# Mutating an antibody Fv against a Nocardia YbaB/EbfC protein

The target was a YbaB/EbfC family DNA-binding protein from Nocardia camponoti.

Target sequence: MSAGEWRPDASEEARIEQVNAQMDAIRGSAFAADGSLSIETDLTGRITSLWIAEWAMDQHGPGALARLLRERHSAALRDARQTAENTFEGVRGV

Starting Fv: VH: QVQLVQSGAEVKKPGSSVKVSCKASGYTFKDYSNHWVRQAPGQGLEWIGWIHPGPGRAEYNEKFKGKATITADESTNTAYMELSSLRSEDTAVYYCARAERPHGLEYWGQGTLVTVSS VL: DIQMTQSPSTLSASVGDRVTITCRSSQSIDVDDPTSSLEWYQQKPGKAPKLLIYKVSNLQSGVPARFSGSGSGTEFTLTISSLQPDDFATYYCFQMTNDGTTFGQGTKVEVK

Modelled complex:
């Protein structure tokens, strides 16, 4: 069977759609330890929520706050990926 | 004046749950994180987790994931911690505390004794 | 998880003594990270803990100047330059970083 002619049957398509929906719903998050910001991402790294404390700019200044945001975004994405790994550990091949 | 007033002492049976409240006053509740700390009789302090009411998100010590649930109600300026599936080793004084900006747990509640016994 | 180990567990001292309590972390703590804090708390029986020091060395308002903190990396100290009667208590270190949040097990300072 050539790869170009393979198509999933209806049962396999439903399973693929369920897995894709589960993946689309996964979120990861991270706080800064001082409570100055909170960030949430999906598995693709899109920011789905961002909260920054009103005092964060005064405490950190713009340069340090930007570096913190970048690092916490990476942490949130790692958290999302860990959640995906935990969620799909036994889902394959039903 | 910043105040944190906790609910009263509880006596619980193993397997039950308890919800401790921490009512805040004298500051803008949503702007400061709230921490929960326990101390078993004769033992040291143990950090349970925190919530920041602004984003409404909590984080936990790994030991307490699945055991503790921390929430906040901005309409009543009250933080809550619920413990499920209580065991005798959960007997402790439970404190709430407000973190400063950026750090320091300067303000503490009076503590709530939770006793778990048959 | 970062573990915090205090030494000694119990310390017998007299009024006027210089007292030093050590807290060691299982991982390095970046003291220059503005989001991180290493803190010291005092607790007396039946009372809530009291914040003494935050961010390693910053004295909390209202805390006597005889208290000081120092350290970096994996080792941090609380020093009482001249112990007073009010200082007999249990002391805890506490760290809060992006890698976790942990109390030390405590150090009881008692009358010699």
């Amino acid at each position: 069977m050539s790869a170009g002619e393979w198509r999933p049957d209806a049962s396999e398509e439903a399973r693929i759609e369920q897995v894709n929906a589960q993946m689309d719903a996964i979120r990861g998050s991270a706080f800064a330890a001082d409570g100055s910001l909170s960030i949430e991402t999906d598995l693709t790294g899109r920011i789905t929520s961002l909260w920054i404390a009103e005092w964060a700019m005064d405490q950190h200044g713009p340069g340090a706050l930007a570096r913190l945001l970048r690092e916490r975004h990476s942490a949130a994405l790692r958290d999302a990926r860990q959640t995906a790994e935990n969620t799909f550990e036994g889902v394959r091949g039903v | 004046q910043v105040q944190l007033v906790q609910s009263g002492a509880e006596v619980k049976k193993p397997g039950s749950s308890v919800k401790v409240s921490c009512k805040a006053s004298g500051y803008t509740f949503k702007d400061y994180s709230n921490h929960w700390v326990r101390q078993a009789p004769g033992q040291g302090l143990e950090w349970i987790g925190w919530i920041h009411p602004g984003p409404g998100r909590a984080e936990y010590n790994e030991k307490f994931k699945g055991k503790a649930t921390i929430t906040a109600d901005e309409s009543t300026n009250t933080a809550y911690m619920e413990l499920s599936s209580l065991r005798s080793e959960d007997t402790a004084v439970y404190y709430c505390a407000r973190a400063e900006r950026p750090h320091g747990l300067e303000y503490w509640g009076q503590g709530t004794l939770v006793t778990v016994s048959s | 998880d970062i573990q915090m180990t205090q030494s000694p567990s119990t310390l017998s001292a007299s009024v006027g003594d210089r007292v030093t309590i050590t807290c060691r972390s299982s991982q390095s703590i970046d003291v220059d990270d503005p989001t991180s804090s290493l803190e010291w708390y005092q607790q007396k029986p039946g009372k809530a803990p009291k914040l003494l020091i935050y961010k390693v060395s910053n004295l909390q308002s209202g805390v006597p100047a005889r208290f000081s903190g120092s350290g970096s990396g994996t080792e941090f100290t609380l020093t009482i330059s001249s112990l007073q009667p009010d200082d007999f208590a249990t002391y805890y270190c506490f760290q809060m970083t992006n890698d976790g949040t942990t109390f030390g097990q405590g150090t009881k300072v008692e009358v010699k």

The target site centred on a loop from Ala32 to Gly35. Neighbouring strands supplied Phe31, Ser38, Glu40 and Trp51, and helices added Trp55, Gln59, His60, Leu68 and Arg72.

Binder residues are marked HC (heavy chain) or LC (light chain) and numbered sequentially along each chain; unmarked residues belong to the target. Every structure and binding verdict here was computed, not measured.

## Round 1

Scored the variant with HC histidine 52 to phenylalanine and LC threonine 97 to serine; predicted verdict, detrimental. HC Phe52, in CDR-H2, lay against Phe31, Gly35 and Trp51 as the histidine had, and LC residue 97 still only grazed Ala33. HC Pro102 left Trp55 while HC Trp50 reached Ala33. These small shifts did not clearly explain the decline.

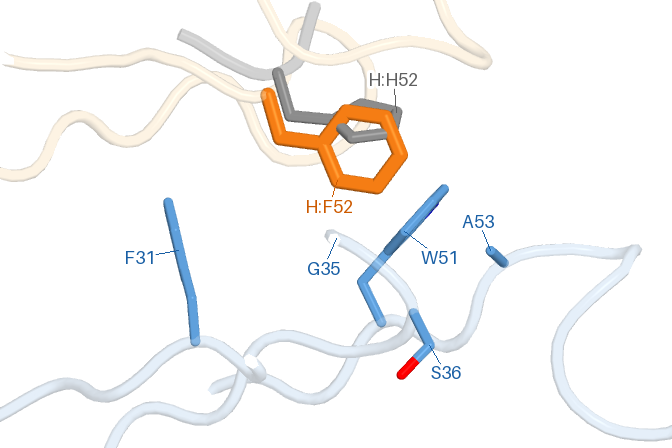
HC histidine 52 (gray) to phenylalanine (orange), with target Phe31, Gly35 and Trp51 in blue. Dashes in these pictures mark polar contacts in a single prediction; only those that persist from model to model count as bonds in the text.

## Round 2

Change: HC arginine 57 to glutamate and LC threonine 97 to aspartate. Predicted hold on the target: looser. HC Arg57 had touched Phe31, hydrogen-bonded to Ser38 and formed a salt bridge with Glu40. The glutamate kept Phe31 and bonded to Ser29, but put negative charge beside Glu40, a likely source of repulsion. LC Asp97 remained marginal to Ala33.

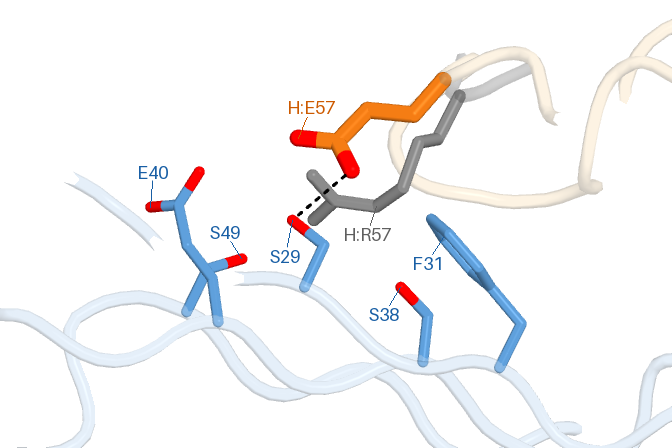
HC arginine 57 to glutamate, with target Ser29, Phe31, Ser38 and Glu40.

## Round 3

Predicted affinity class for HC arginine 57 to serine with HC proline 102 to leucine: essentially unaltered. The short serine gave up the bonds to Ser38 and Glu40. In CDR-H3, HC residue 102 moved from Trp55 and Gln59 to Ala33 and Asp34, and HC Arg101 bonded to Gln59. Gains may have offset losses; the baseline stayed.

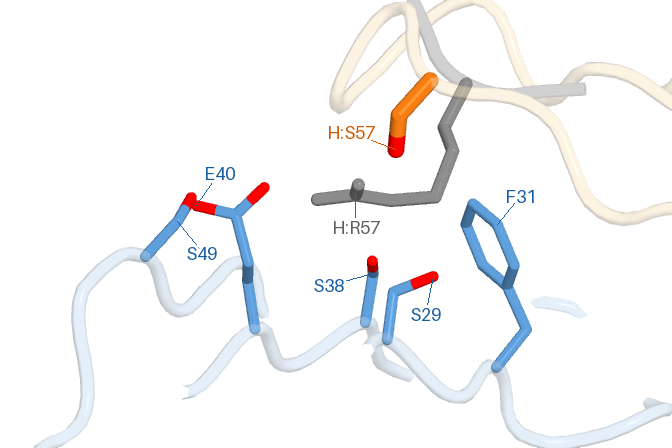
HC arginine 57 to serine, with target Phe31, Ser38 and Glu40.

## Round 4

With HC proline 55 to alanine and LC proline 34 to serine, predicted binding trailed the baseline by far. HC Pro55 had rested on Phe31, Ser38 and Trp51, and LC Pro34 on His60. The variant could not be placed reliably, leaving its contacts unknown. Proline restricts the backbone, so either residue may have shaped its loop.

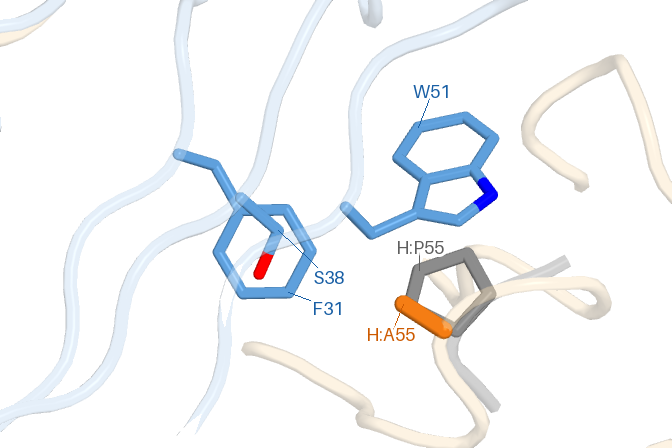
HC proline 55 to alanine, with target Phe31, Ser38 and Trp51.

## Round 5

After HC proline 55 to leucine and LC proline 34 to aspartate, the modelled interaction lost much strength against the baseline. Again no trustworthy arrangement emerged to replace the proline contacts around Trp51 and His60. A second, chemically different pair of replacements suggested that at least one proline mattered, without showing which.

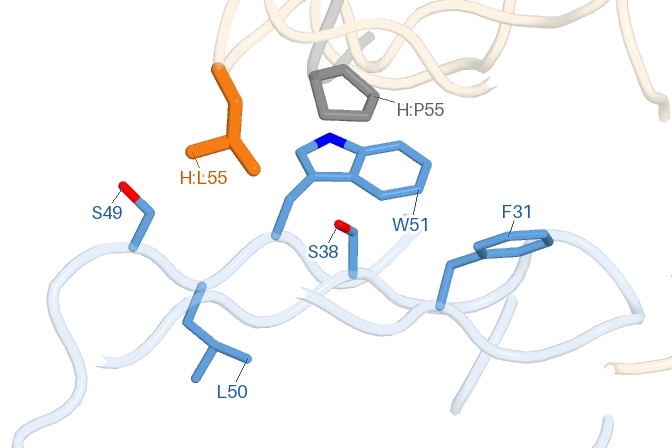
HC proline 55 to leucine, with target Phe31, Ser38 and Trp51.

## Round 6

The binder bearing HC arginine 57 to lysine and HC alanine 99 to glutamine was predicted to engage the target more tightly than the baseline. HC Lys57 dropped the Ser38 bond but kept Phe31 and the Glu40 salt bridge. HC Ala99 had made no consistent contact, whereas the longer glutamine hydrogen-bonded to the Ala33 backbone, plausibly anchoring the target loop. HC Trp50 also met Ala33. Both mutations entered the baseline.

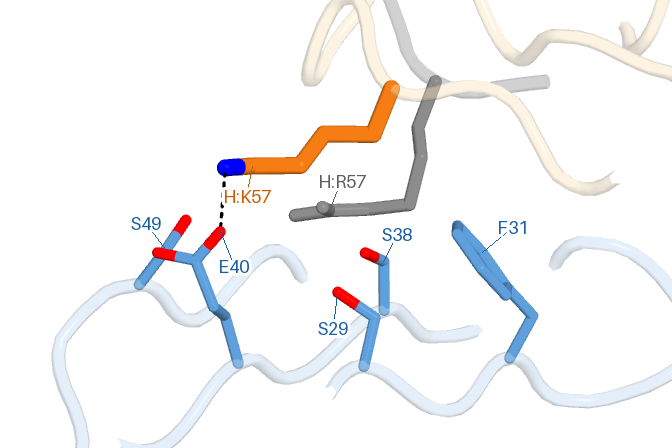
HC arginine 57 to lysine, with target Phe31, Ser38 and Glu40.

## Round 7

Scored the variant with HC histidine 52 to leucine and LC methionine 96 to asparagine; predicted verdict, beneficial. HC Leu52 gave up a hydrogen bond to the Gly35 backbone but contacted Phe31 as well as Gly35 and Trp51, a patch suited to a nonpolar side chain. In CDR-L3, LC Asn96 replaced packing against Ala33 with a hydrogen bond to its backbone. HC Glu59 also bonded to the Phe31 backbone, and HC His103 reached Ala33. Either mutation could have helped, and both were carried forward.

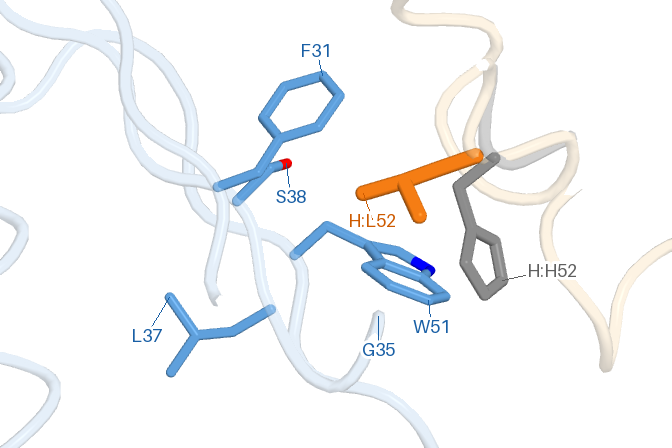
HC histidine 52 to leucine, with target Phe31, Gly35 and Trp51.

## Round 8

Change: HC glutamate 59 to aspartate and LC asparagine 96 to histidine. Predicted hold: neither clearly tighter nor looser. The shorter HC Asp59 still touched Phe31 but lost the bond to its backbone. LC His96 preserved the Ala33 backbone bond and added packing there, suggesting that another hydrogen-bonding side chain could serve. Neither mutation was kept.

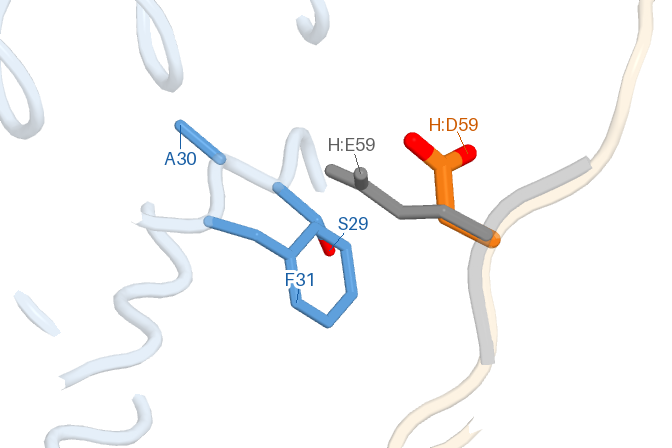
HC glutamate 59 to aspartate, with target Ser29, Ala30 and Phe31.

## Round 9

Predicted affinity class for HC proline 102 to glutamate with LC threonine 35 to arginine: severely compromised. HC Glu102 bonded to Gln59, and LC Arg35 kept Leu68 and formed a salt bridge with Glu71. However, both positions lost Asp34, as did HC His103, and the new arginine sat near Arg72. Lost loop packing and charge repulsion may have outweighed the new bonds.

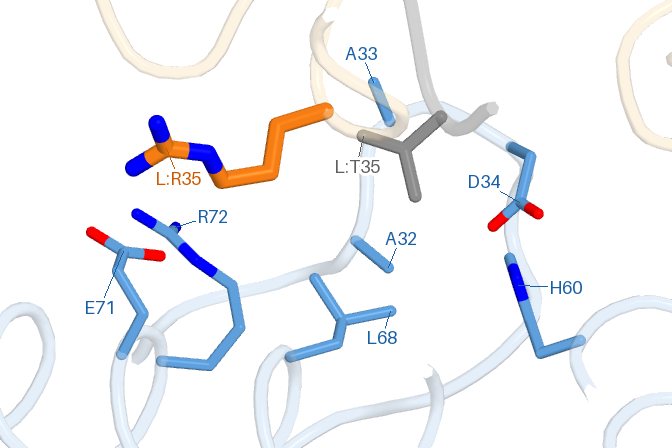
LC threonine 35 to arginine, with target Asp34, Leu68, Glu71 and Arg72.

## Round 10

With HC serine 33 to alanine and HC arginine 101 to glycine, predicted binding resembled that of the baseline. HC residue 33 made no lasting contact in either form. The glycine largely gave up the arginine's packing against Trp55, but HC Asp31 and HC Tyr32 engaged that residue, perhaps compensating. The baseline was retained.

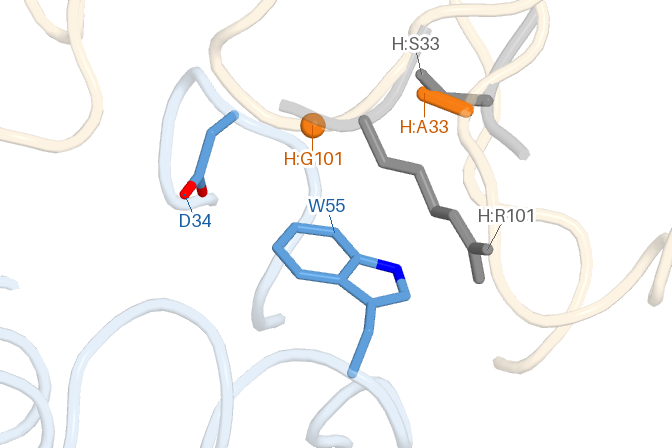
HC arginine 101 to glycine and HC serine 33 to alanine, with target Asp34 and Trp55.

## Round 11

After HC proline 102 to alanine and LC asparagine 96 to glycine, the modelled interaction lost much of the baseline's strength. HC Ala102 left Asp34 and only brushed Gln59. LC Gly96 had no side chain to bond to the Ala33 backbone, and HC Gln99 lost its bond there too. The smaller residues probably left the target loop poorly held.

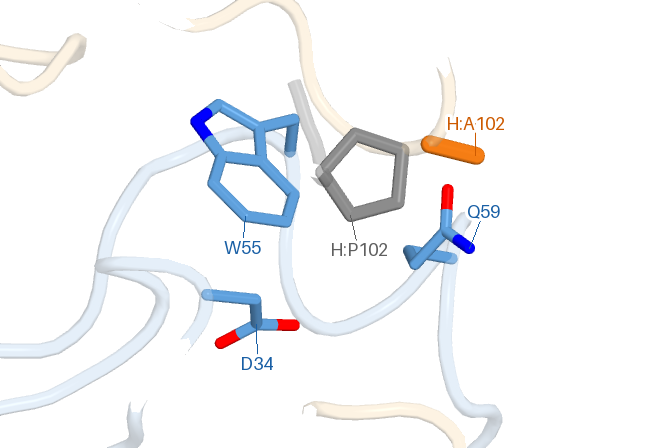
HC proline 102 to alanine, with target Asp34, Trp55 and Gln59.

## Round 12

The binder bearing HC leucine 52 to arginine and LC threonine 35 to tryptophan was predicted to engage less tightly than the baseline. HC Arg52 bonded to the Gly35 and Leu37 backbones but lost Trp51. LC Trp35 kept Asp34 and Leu68 and added His60 and Ala64. The extra contacts brought no net benefit, possibly because charge suited the aromatic patch poorly or the tryptophan was too bulky.

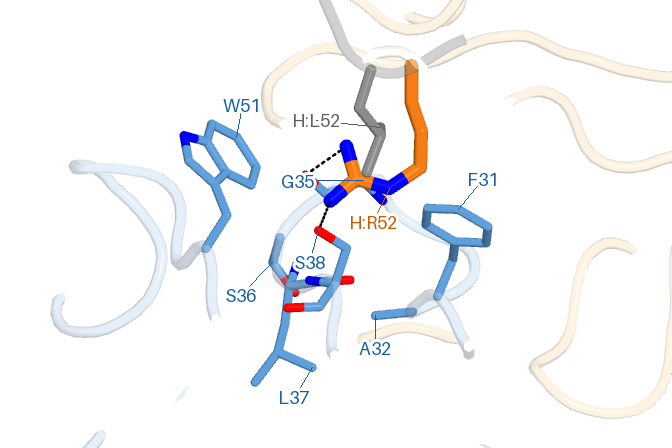
HC leucine 52 to arginine, with target Phe31, Gly35, Leu37 and Trp51.

## Round 13

Scored the variant with HC leucine 52 to lysine and LC asparagine 98 to glutamine; predicted verdict, strongly detrimental. HC Lys52 kept Phe31 but lost Gly35 and Trp51. LC Gln98 retained the Ala33 backbone bond and Arg72 contact, and added Ala32. The contacts pointed toward the lysine, although the pairing prevented firm attribution.

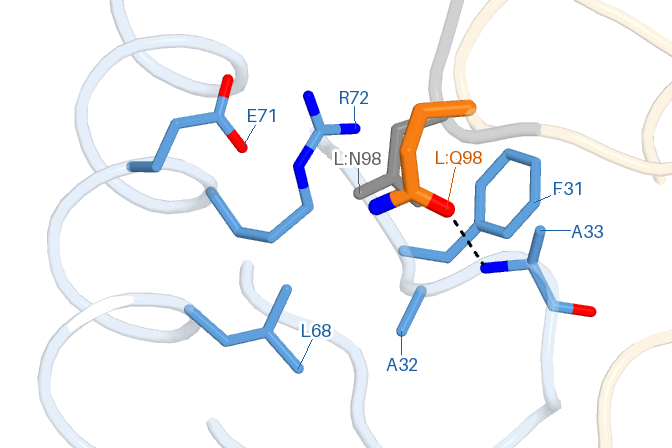
LC asparagine 98 to glutamine, with target Ala32, Ala33 and Arg72.

## Round 14

Change: HC glycine 54 to asparagine and HC arginine 101 to threonine. Predicted hold: much looser. HC residue 54 went from skimming Trp51 to packing against it and bonding to it through its own backbone, while HC Thr101 kept Trp55. The contacts did not explain so large a drop. The CDR-H2 turn may have needed a conformation that glycine adopts more easily.

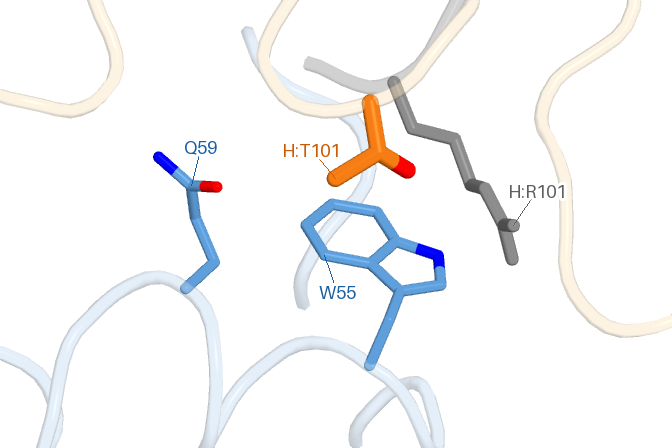
HC arginine 101 to threonine, with target Trp55 and Gln59.

## Round 15

Predicted affinity class for LC asparagine 96 to glycine with LC asparagine 98 to tyrosine: severely compromised. Both asparagines had hydrogen-bonded to the Ala33 backbone. Those bonds disappeared, along with the one from HC Gln99. LC Tyr98 lay against Ala32, Ala33 and Arg72, but packing apparently could not replace the polar network.

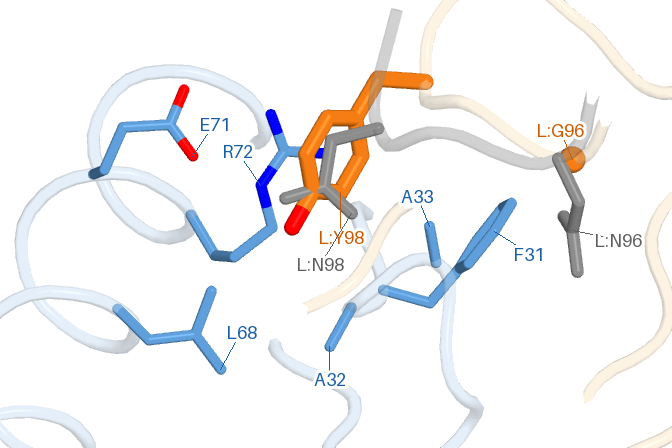
LC asparagine 98 to tyrosine and LC asparagine 96 to glycine, with target Ala32, Ala33 and Arg72.

## Round 16

With HC alanine 58 to threonine and HC glutamine 99 to glutamate, predicted binding fell far behind the baseline. HC residue 58 lost its faint contact with Phe31. HC Glu99 lost the Ala33 bond and lay against Asp34, while HC Pro102 left Asp34 and Gln59. Unlike glutamine, charged glutamate cannot donate a hydrogen bond, which may have mattered beside this acidic loop.

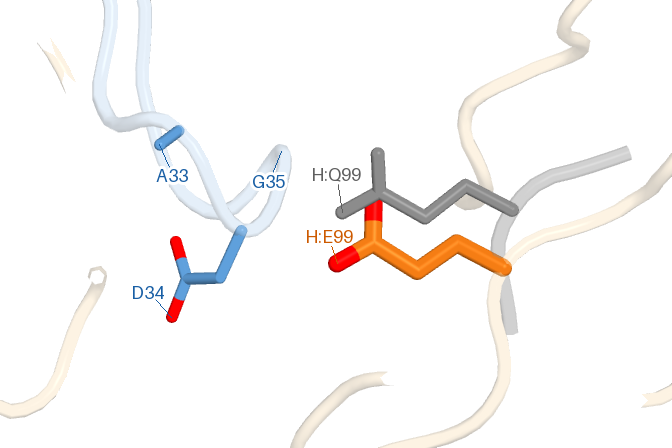
HC glutamine 99 to glutamate, with target Ala33, Asp34 and Gly35.

## Final design

The best design came from round 7 and was predicted to bind better than the start, with a confidently modelled interface. It carried HC Leu52, HC Lys57, HC Gln99 and LC Asn96.

Final Fv: VH: QVQLVQSGAEVKKPGSSVKVSCKASGYTFKDYSNHWVRQAPGQGLEWIGWILPGPGKAEYNEKFKGKATITADESTNTAYMELSSLRSEDTAVYYCARQERPHGLEYWGQGTLVTVSS VL: DIQMTQSPSTLSASVGDRVTITCRSSQSIDVDDPTSSLEWYQQKPGKAPKLLIYKVSNLQSGVPARFSGSGSGTEFTLTISSLQPDDFATYYCFQNTNDGTTFGQGTKVEVK

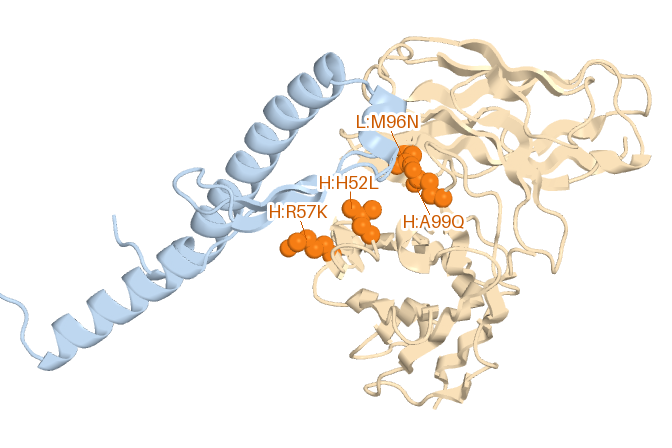
The final complex, with the target pale blue, the binder pale orange and side chains that differ from the start as orange spheres.

## What the target wants from a binder

Because mutations came in pairs, preferences at single positions remained inferences. The predictions favored neutral hydrogen-bonding side chains around the Ala33 backbone: HC Gln99, LC Asn96 (or histidine) and LC Asn98. They also favored nonpolar cover over Phe31, Gly35 and Trp51 from HC Trp50, HC Leu52 and HC Pro55, with HC Lys57 facing Glu40. Compact HC Pro102 and LC Thr35 held Asp34. HC Arg101, the HC Glu59 hydrogen bond and even the Glu40 salt bridge appeared dispensable in some pairings.

The predictions disfavored variants with positive charge or phenylalanine at HC 52, acids at HC 57 or HC 99, large residues at LC 35, or glycine at LC 96. They also favored keeping HC Gly54, HC Pro55 and LC Pro34, probably for loop shape.